Edits to a minibinder against bacterial DNA-binding protein HU

The target was the bacterial DNA-binding protein HU: MPVGKAELEQQVADDANLNKAQAKKAVDAVFRCITDTLRSGEKVNITGFGSFGVTETAARQGRNPRTNEPLNIPAGKRPSFKAGSQLKSAVGAAGNKA

The starting minibinder was: PSIAILILSLLISLLREELERRNFSDDERRLVERLIRNIRRVIAFARREGVKKAADHLIDQIEKGMTLYTDIMINGKPAAENPPYNYEDFHDQ

In silico complex, binder last:
């Protein structure tokens, strides 16, 4: 059974010595703060976990890097998340590295 | 090693909330639902075969799921053209 948001909040409550209502507020606030920061054009780097970025892009023609098909890319904001090496190691995603 | 499953389960919950809250087009809705399905399939694969075996898939889904969620929160909808999170369905082996 997948671990839902409520189970994450309970684990945060246990680990941080918070009650469940406080943990819910903290988890919600983390995501709100990340999105607000990205919306302002700033990056969020969480050392060891990963980084959130946003790039403003001009309209242009490009290619889908997975399919190599041409596409038109409108001007806009392009967010991304990249997992850090410590998160990958914690999961065991070191297929190439230990 | 359950941290990836924890993150992915959080992403499913967040994406489901946005599916309910927002008025997505049929194409946008199908894209979000496809990613949720892929996440569930990778979690199921990890439970059967072990987290270490699934680790690269789990990380890939985290990156795609976080990117989709951030797209929705910043832009109100998934990207219209060739988003990195709209690719082949995961099929467990």
């Amino acid at each position: 059974m997948p671990v839902g948001k409520a189970e994450l909040e309970q684990q945060v409550a246990d680990d941080a010595n918070l009650n469940k209502a406080q943990a819910k507020k903290a988890v919600d606030a983390v995501f709100r703060c990340i999105t607000d920061t990205l919306r302002s054009g700033e990056k969020v780097n969480i050392t060891g976990f990963g980084s959130f970025g946003v790039t403003e892009t001009a309209a242009r023609q490009g290619r889908n890097p997975r399919t190599n098909e041409p596409l038109n890319i409108p001007a806009g904001k392009r967010p991304s998340f990249k997992a850090g090496s410590q998160l990958k190691s914690a999961v065991g995603a070191a297929g190439n590295k230990a | 090693p359950s941290i990836a499953i924890l993150i992915l389960s959080l992403l499913i919950s967040l994406l489901r909330e946005e599916l309910e809250r927002r008025n997505f087009s049929d194409d946008e809705r199908r894209l979000v639902e496809r990613l949720i399905r892929n996440i569930r399939r990778v979690i199921a694969f990890a439970r059967r075969e072990g987290v270490k075996k699934a680790a690269d898939h789990l990380i890939d889904q985290i990156e795609k799921g976080m990117t989709l969620y951030t797209d929705i929160m910043i832009n109100g909808k998934p990207a219209a053209e060739n988003p990195p999170y709209n690719y082949e369905d995961f099929h467990d082996q």

All structures and binding outcomes here were predicted by computation, and none was measured.

The first design changed binder Met74's predecessor, Ile74, to Met and Ala80 to Phe. Ile74, in helix 3, lay against target Leu38 and Pro79, while Ala80, in a loop, had no steady contact. Predicted binding seemed stronger than for the starting design. Met74 kept those neighbors and added packing and a backbone hydrogen bond with target Arg39, while Phe80 found no steady partner. Methionine's longer reach may have helped, though the edits were not separated. This became the parent, the best design so far and the base for further edits.

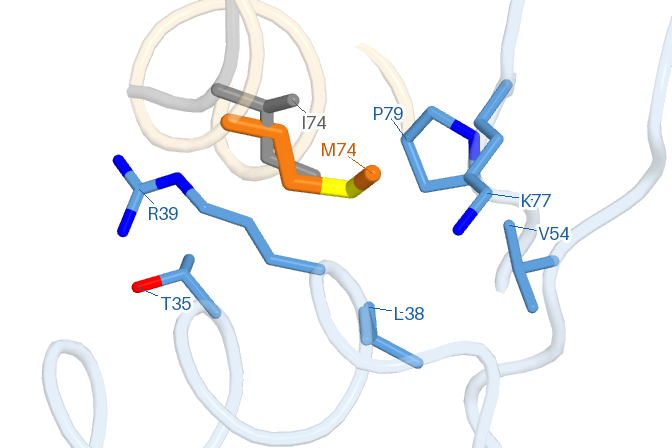
Ile74 to Met, with the old side chain gray, the new one orange, and target residues including Leu38, Arg39 and Pro79 blue. In every panel, a dashed line is a polar contact in that particular model; the text counts only contacts that most of the models share.

The second design changed Leu14 to Ala, Glu63 to Ala and Tyr85 to Phe. Leu14, in helix 1, touched target Lys5 and Phe31. Glu63, in helix 3, lay along target Phe81, Lys82 and Ala83 and hydrogen bonded to the Ala83 backbone. Loop residue Tyr85 had no steady contact. This binder likely ranked far below the parent, and no reliable bound structure emerged. Alanine probably removed useful packing, the hydrogen bond, or both.

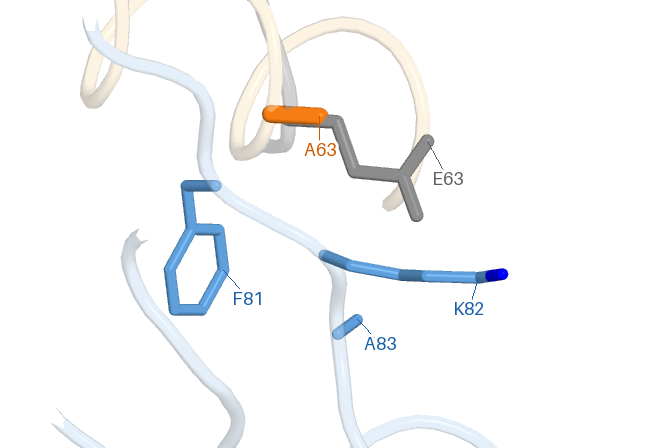
Glu63 to Ala beside target Phe81, Lys82 and Ala83.

Next came Leu14 to Phe, Val51 to Ala and Asn82 to Ser. Leu14 met target Lys5 and Phe31, Val51 in helix 3 met target Val91, and Asn82 in the loop was unengaged. Modelled affinity stayed about level, so the parent stood. Phe14 kept the same partners, Ala51 only grazed Val91, and binder Ile7 lost target Leu87. Position 14 apparently had room for a ring.

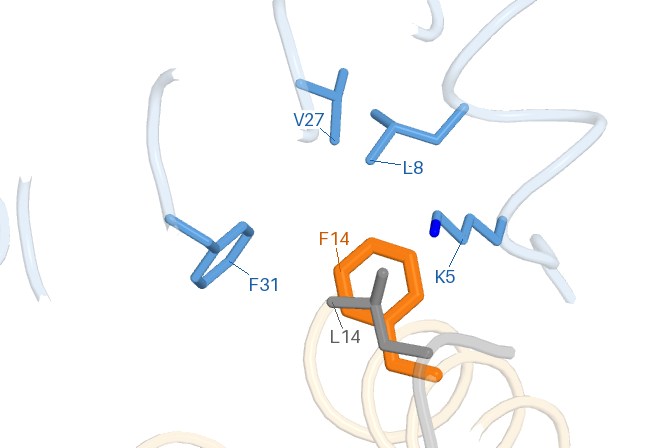
Leu14 to Phe near target Lys5, Leu8, Val27 and Phe31.

The fourth design changed Thr67 to Met and Pro83 to Ile. Thr67, in helix 3, touched target Ser80 and hydrogen bonded to the target's Phe81 backbone, while loop residue Pro83 rested on target Pro65. Predicted binding seemed weaker than the parent's. Met67 touched target Pro79 instead, and Ile83 had no steady contact. Losing the threonine hydroxyl was a plausible cause, as was losing the loop contact.

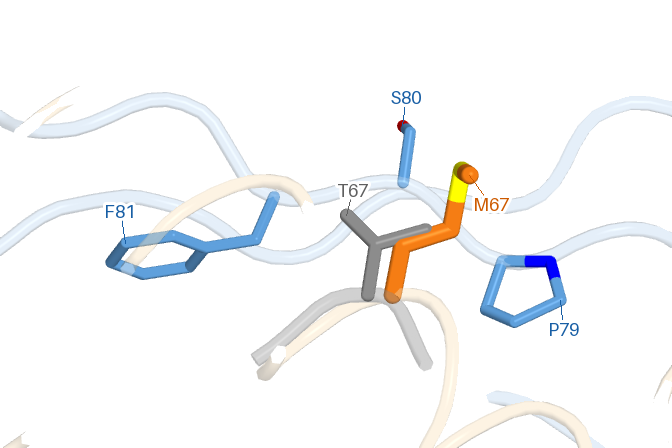
Thr67 to Met alongside target Pro79, Ser80 and Phe81.

The fifth design changed Ala55 to Glu and Ile59 to Lys in helix 3. Both old residues touched target Val91, and Ile59 also reached target Ala83 and Lys88. The binder was predicted to rank far below the parent and could not be placed reliably. Pressing charges against this largely nonpolar patch probably cost too much in lost hydration.

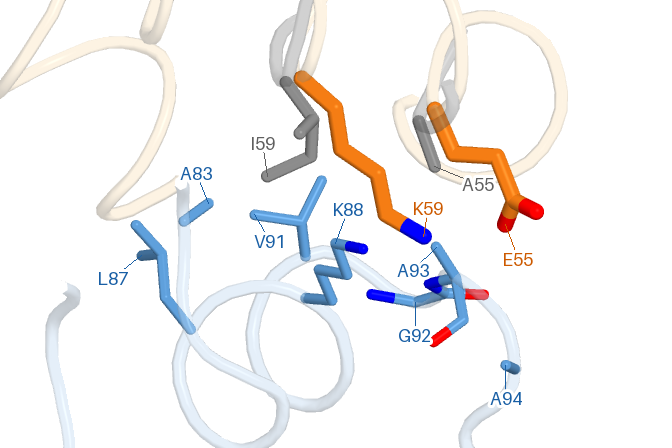
Ile59 to Lys and Ala55 to Glu, overlaid on the parent's pose, near target Ala83, Leu87, Lys88 and Val91.

In the loop, the sixth design changed Phe80 to Leu and Glu81 to Tyr. Binder Phe80 had no steady partner, while Glu81 formed a salt bridge with target Arg60 and touched target Ile73. Computed affinity held roughly level, and the parent was kept. Leu80 brushed target Pro65, Tyr81 spread across target Gly62, Arg63, Leu71 and Ile73, and binder Ala55 gained target Gly92. Added packing may have offset the lost salt bridge.

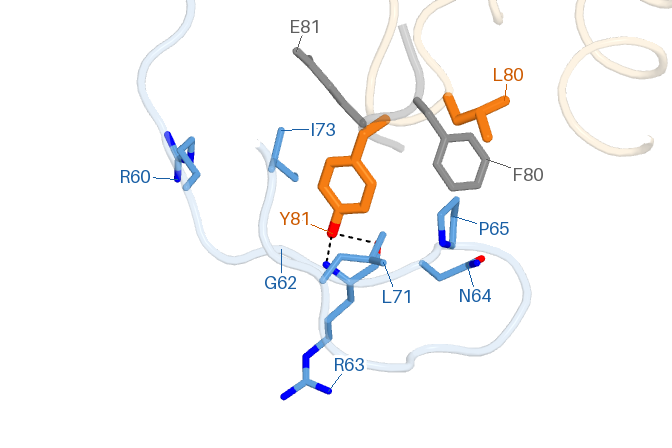
Glu81 to Tyr and Phe80 to Leu near target Arg60, Arg63, Pro65, Leu71 and Ile73.

The seventh design changed Glu17 to Arg, Met74 to Arg and Pro83 to Lys. Glu17, in helix 1, grazed target Lys5, Met74 engaged target Leu38, Arg39 and Pro79, and Pro83 touched target Pro65. Predicted binding seemed far weaker than the parent's, with no dependable model of the complex. Every edit added positive charge, which this basic target may have repelled.

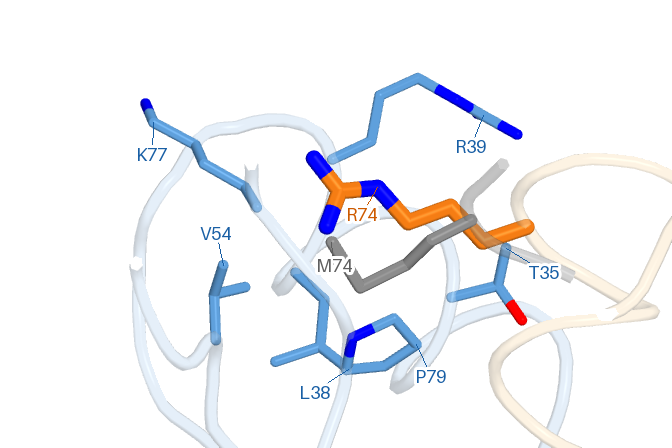
Met74 to Arg beside target Leu38, Arg39, Lys77 and Pro79.

Ser13 to Tyr and Asp27 to Tyr followed. Ser13, in helix 1, skimmed target Gly4 and Lys5, and Asp27, in helix 2, formed a salt bridge with target Arg66. The binder likely ranked alongside the parent and was not carried forward. Tyr13 made no steady contact, while Tyr27 lay on target Pro65. Binder Ala55 and Asp56 gained contacts as Ile7, Leu14 and Val51 lost some, so the changes perhaps cancelled.

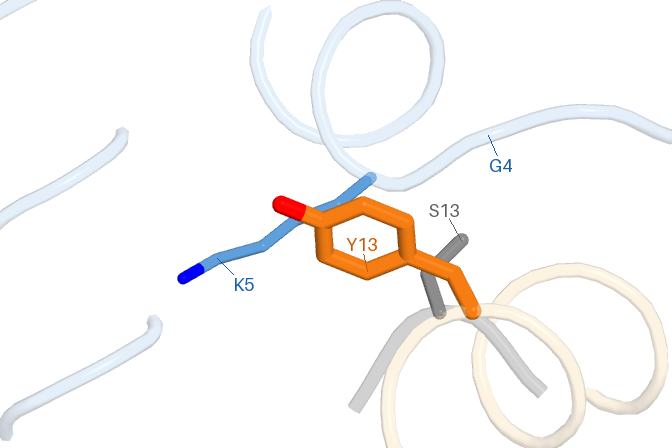
Ser13 to Tyr near target Gly4 and Lys5.

The ninth design changed Leu6 to Asp, Ile62 to Lys and Asp71 to Ser. Leu6, in helix 1, touched target Val3. In helix 3, Ile62 met target Phe81, and Asp71 touched target Pro79 and formed a salt bridge with target Arg78. Expected affinity fell sharply from the parent's, and the binder's placement was uncertain. Charging two nonpolar contact positions probably hurt, and losing the salt bridge may have too.

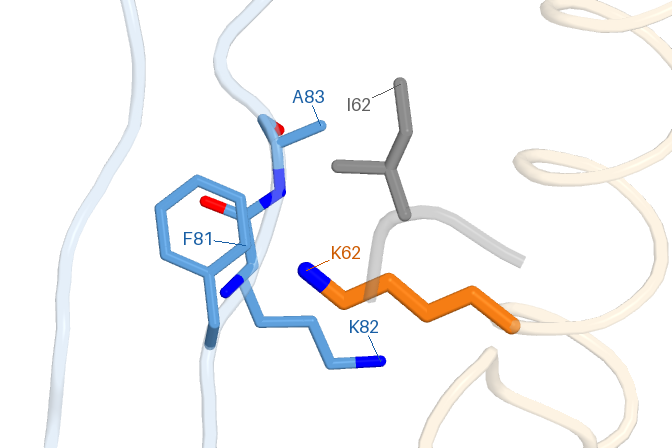
Ile62 to Lys, overlaid on the parent's pose, beside target Phe81, Lys82 and Ala83.

The tenth design combined Leu14 to Met, Glu63 to Trp and Asp71 to Ser. The old residues engaged, respectively, target Lys5 and Phe31, the strand from Phe81 to Ala83, and Arg78 and Pro79. Computed binding seemed much weaker than the parent's, and no trustworthy complex resulted. Tryptophan may have been too bulky and could not accept a backbone hydrogen bond as glutamate could, though the other edits clouded that reading.

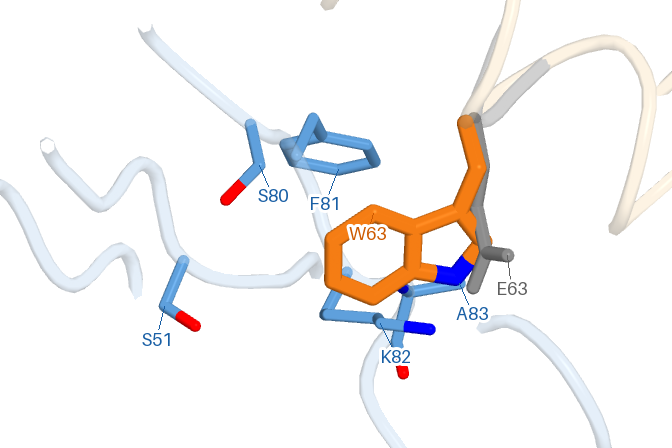
Glu63 to Trp, overlaid on the parent's pose, near target Ser51 and Ser80 through Ala83.

The eleventh design changed Ala4 to Phe and Glu63 to Arg. Ala4, in helix 1, sat against target Val91, and Glu63 bonded to the target's Ala83 backbone. This binder likely ranked far below the parent, with no reliable placement. The ring may have crowded Val91, or arginine may have repelled target Lys82. Every design replacing Glu63 fared badly, but none replaced it alone.

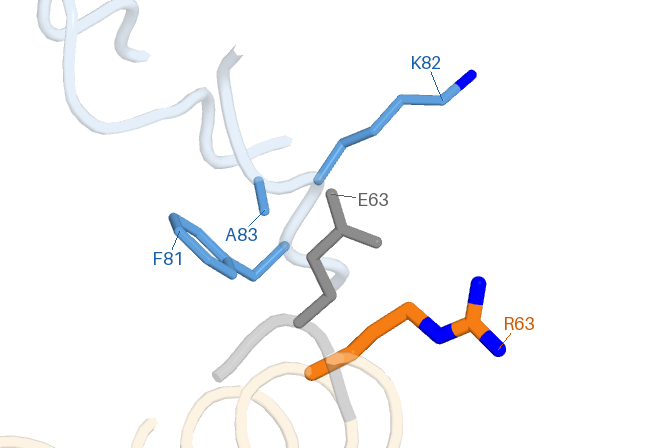
Glu63 to Arg beside target Phe81, Lys82 and Ala83.

The twelfth design changed Leu10 to Phe in helix 1 and Thr70 to Phe in helix 3. Leu10 touched target Lys5 and Leu8, and Thr70 touched target Pro79. Predicted affinity rose greatly, and this became the parent. Phe10 added target Val27 and Phe31, while Phe70 added target Phe31, Ile34, Thr35, Leu38 and Phe52. Binder Leu6 gained target Glu7, although Ile7 lost target Leu87 and Met74 lost its hydrogen bond. The rings appeared to fill a hydrophobic surface that the smaller residues had left partly uncovered.

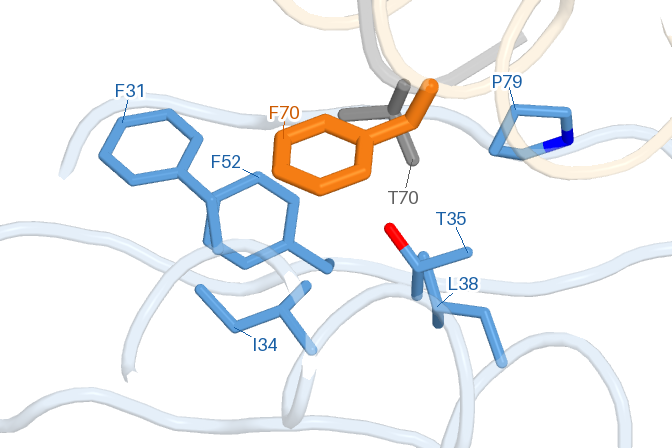
Thr70 to Phe among target Phe31, Ile34, Thr35, Leu38, Phe52 and Pro79.

The thirteenth design changed Phe70 back to Thr and Glu81 to Asp. Phe70 covered that hydrophobic surface, and Glu81 touched target Ile73. Modelled binding seemed weaker than the new parent's. Thr70 reached only target Pro79. Asp81 kept Ile73 and gained a salt bridge with target Arg60, while binder Asp71 lost its bridge to target Arg78. The reduced packing at position 70 was the likeliest cause.

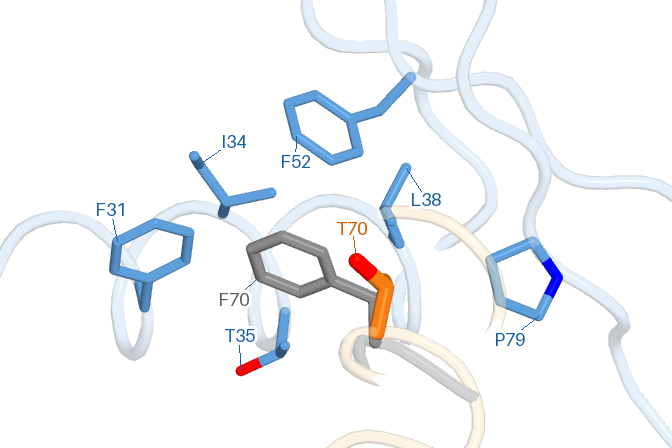
Phe70 to Thr among target Phe31, Ile34, Thr35, Leu38, Phe52 and Pro79.

Next were Arg30 to Lys, Asp56 to Gly and Ile59 to Met. Arg30, in helix 2, lay against the similarly charged target Arg66. In helix 3, Asp56 had no steady contact, and Ile59 touched target Ala83, Leu87, Lys88 and Val91. The binder was expected to rank below the parent. Met59 kept those neighbors, Lys30 disengaged and Gly56 grazed target Ala93, while binder Val51 and Ile62 lost their packing. Glycine may have loosened the helix, or methionine may have fitted less snugly.

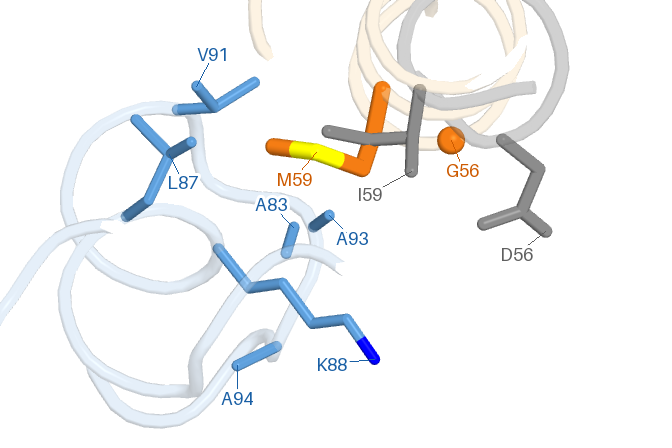
Ile59 to Met and Asp56 to Gly near target Ala83, Leu87, Lys88, Val91 and Ala93.

The fifteenth design changed Arg40 to Glu in helix 2, Gln61 to Tyr in helix 3 and Pro84 to Glu in the loop. None of the old residues steadily touched the target. Computed affinity rose, and this became the parent. The new residues made no steady contact either, and binder Val51 lost target Val91, so contacts did not explain the gain. Greater negative charge may have suited the basic target.

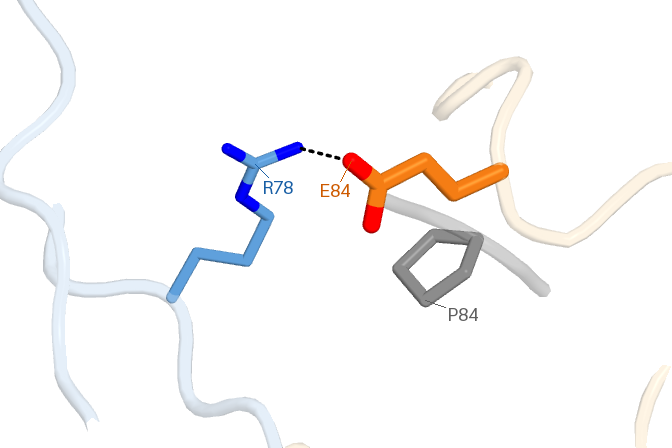
Pro84 to Glu with target Arg78.

The sixteenth design changed Phe10 to Leu, Thr67 to Asn and Phe70 to Leu. Both rings packed broadly around target Phe31, while Thr67 touched target Ser80 and bonded to the target's Phe81 backbone. Predicted binding seemed far weaker than the parent's. Leu10 retained only target Lys5 and Phe31, and Leu70 only target Phe52 and Pro79. Asn67 kept the hydrogen bond but lost Ser80, and binder Leu6 lost target Glu7. The leucines were probably too small to replace the rings.

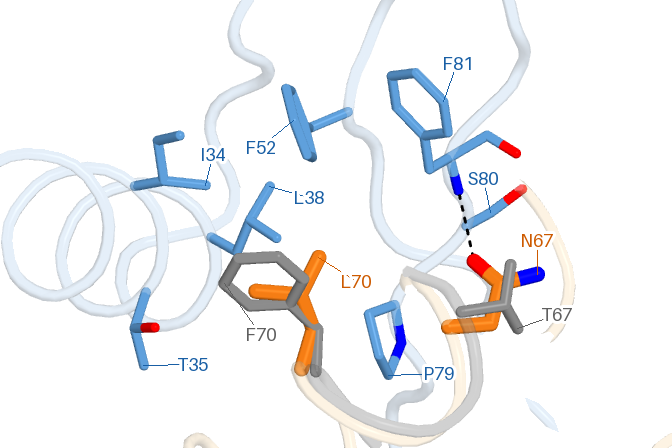
Phe70 to Leu and Thr67 to Asn near target Leu38, Phe52, Pro79, Ser80 and Phe81.

The best overall was the fifteenth design, predicted to bind far better than the start and with a confidently modelled interface. It carried Leu10 to Phe, Arg40 to Glu, Gln61 to Tyr, Thr70 to Phe, Ile74 to Met, Ala80 to Phe and Pro84 to Glu.

Its sequence was: PSIAILILSFLISLLREELERRNFSDDERRLVERLIRNIERVIAFARREGVKKAADHLIDYIEKGMTLYFDIMMNGKPAFENPEYNYEDFHDQ

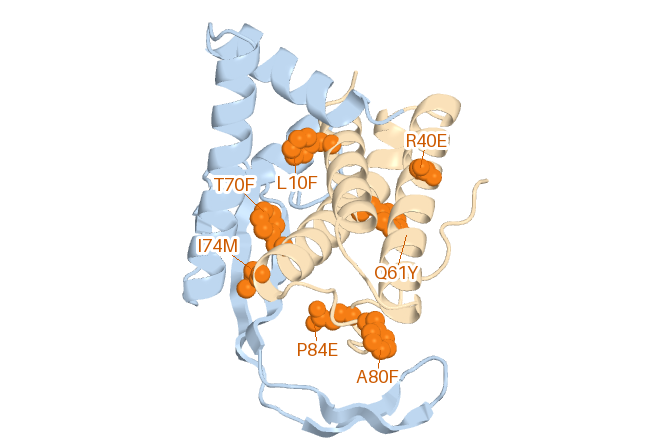
The final complex, with the target pale blue, the binder pale orange and side chains that differ from the start as orange spheres.

The predictions favored an interface carried by binder helices 1 and 3, with aromatic rings at positions 10 and 70 covering the hydrophobic surface around target Phe31. They favored nonpolar side chains at binder positions 6, 14, 59 and 62, methionine at 74, and small residues at 4 and 55 against target Val91. Along the target strand from Ser80 to Ala83, they favored keeping binder Glu63 and Thr67 as hydrogen bond partners for the backbone. Extra negative charge outside the interface appeared helpful. They disfavored charges on nonpolar contacts, added positive charge and smaller side chains at 10 and 70. Because every design combined edits, each preference at a single position remained an inference.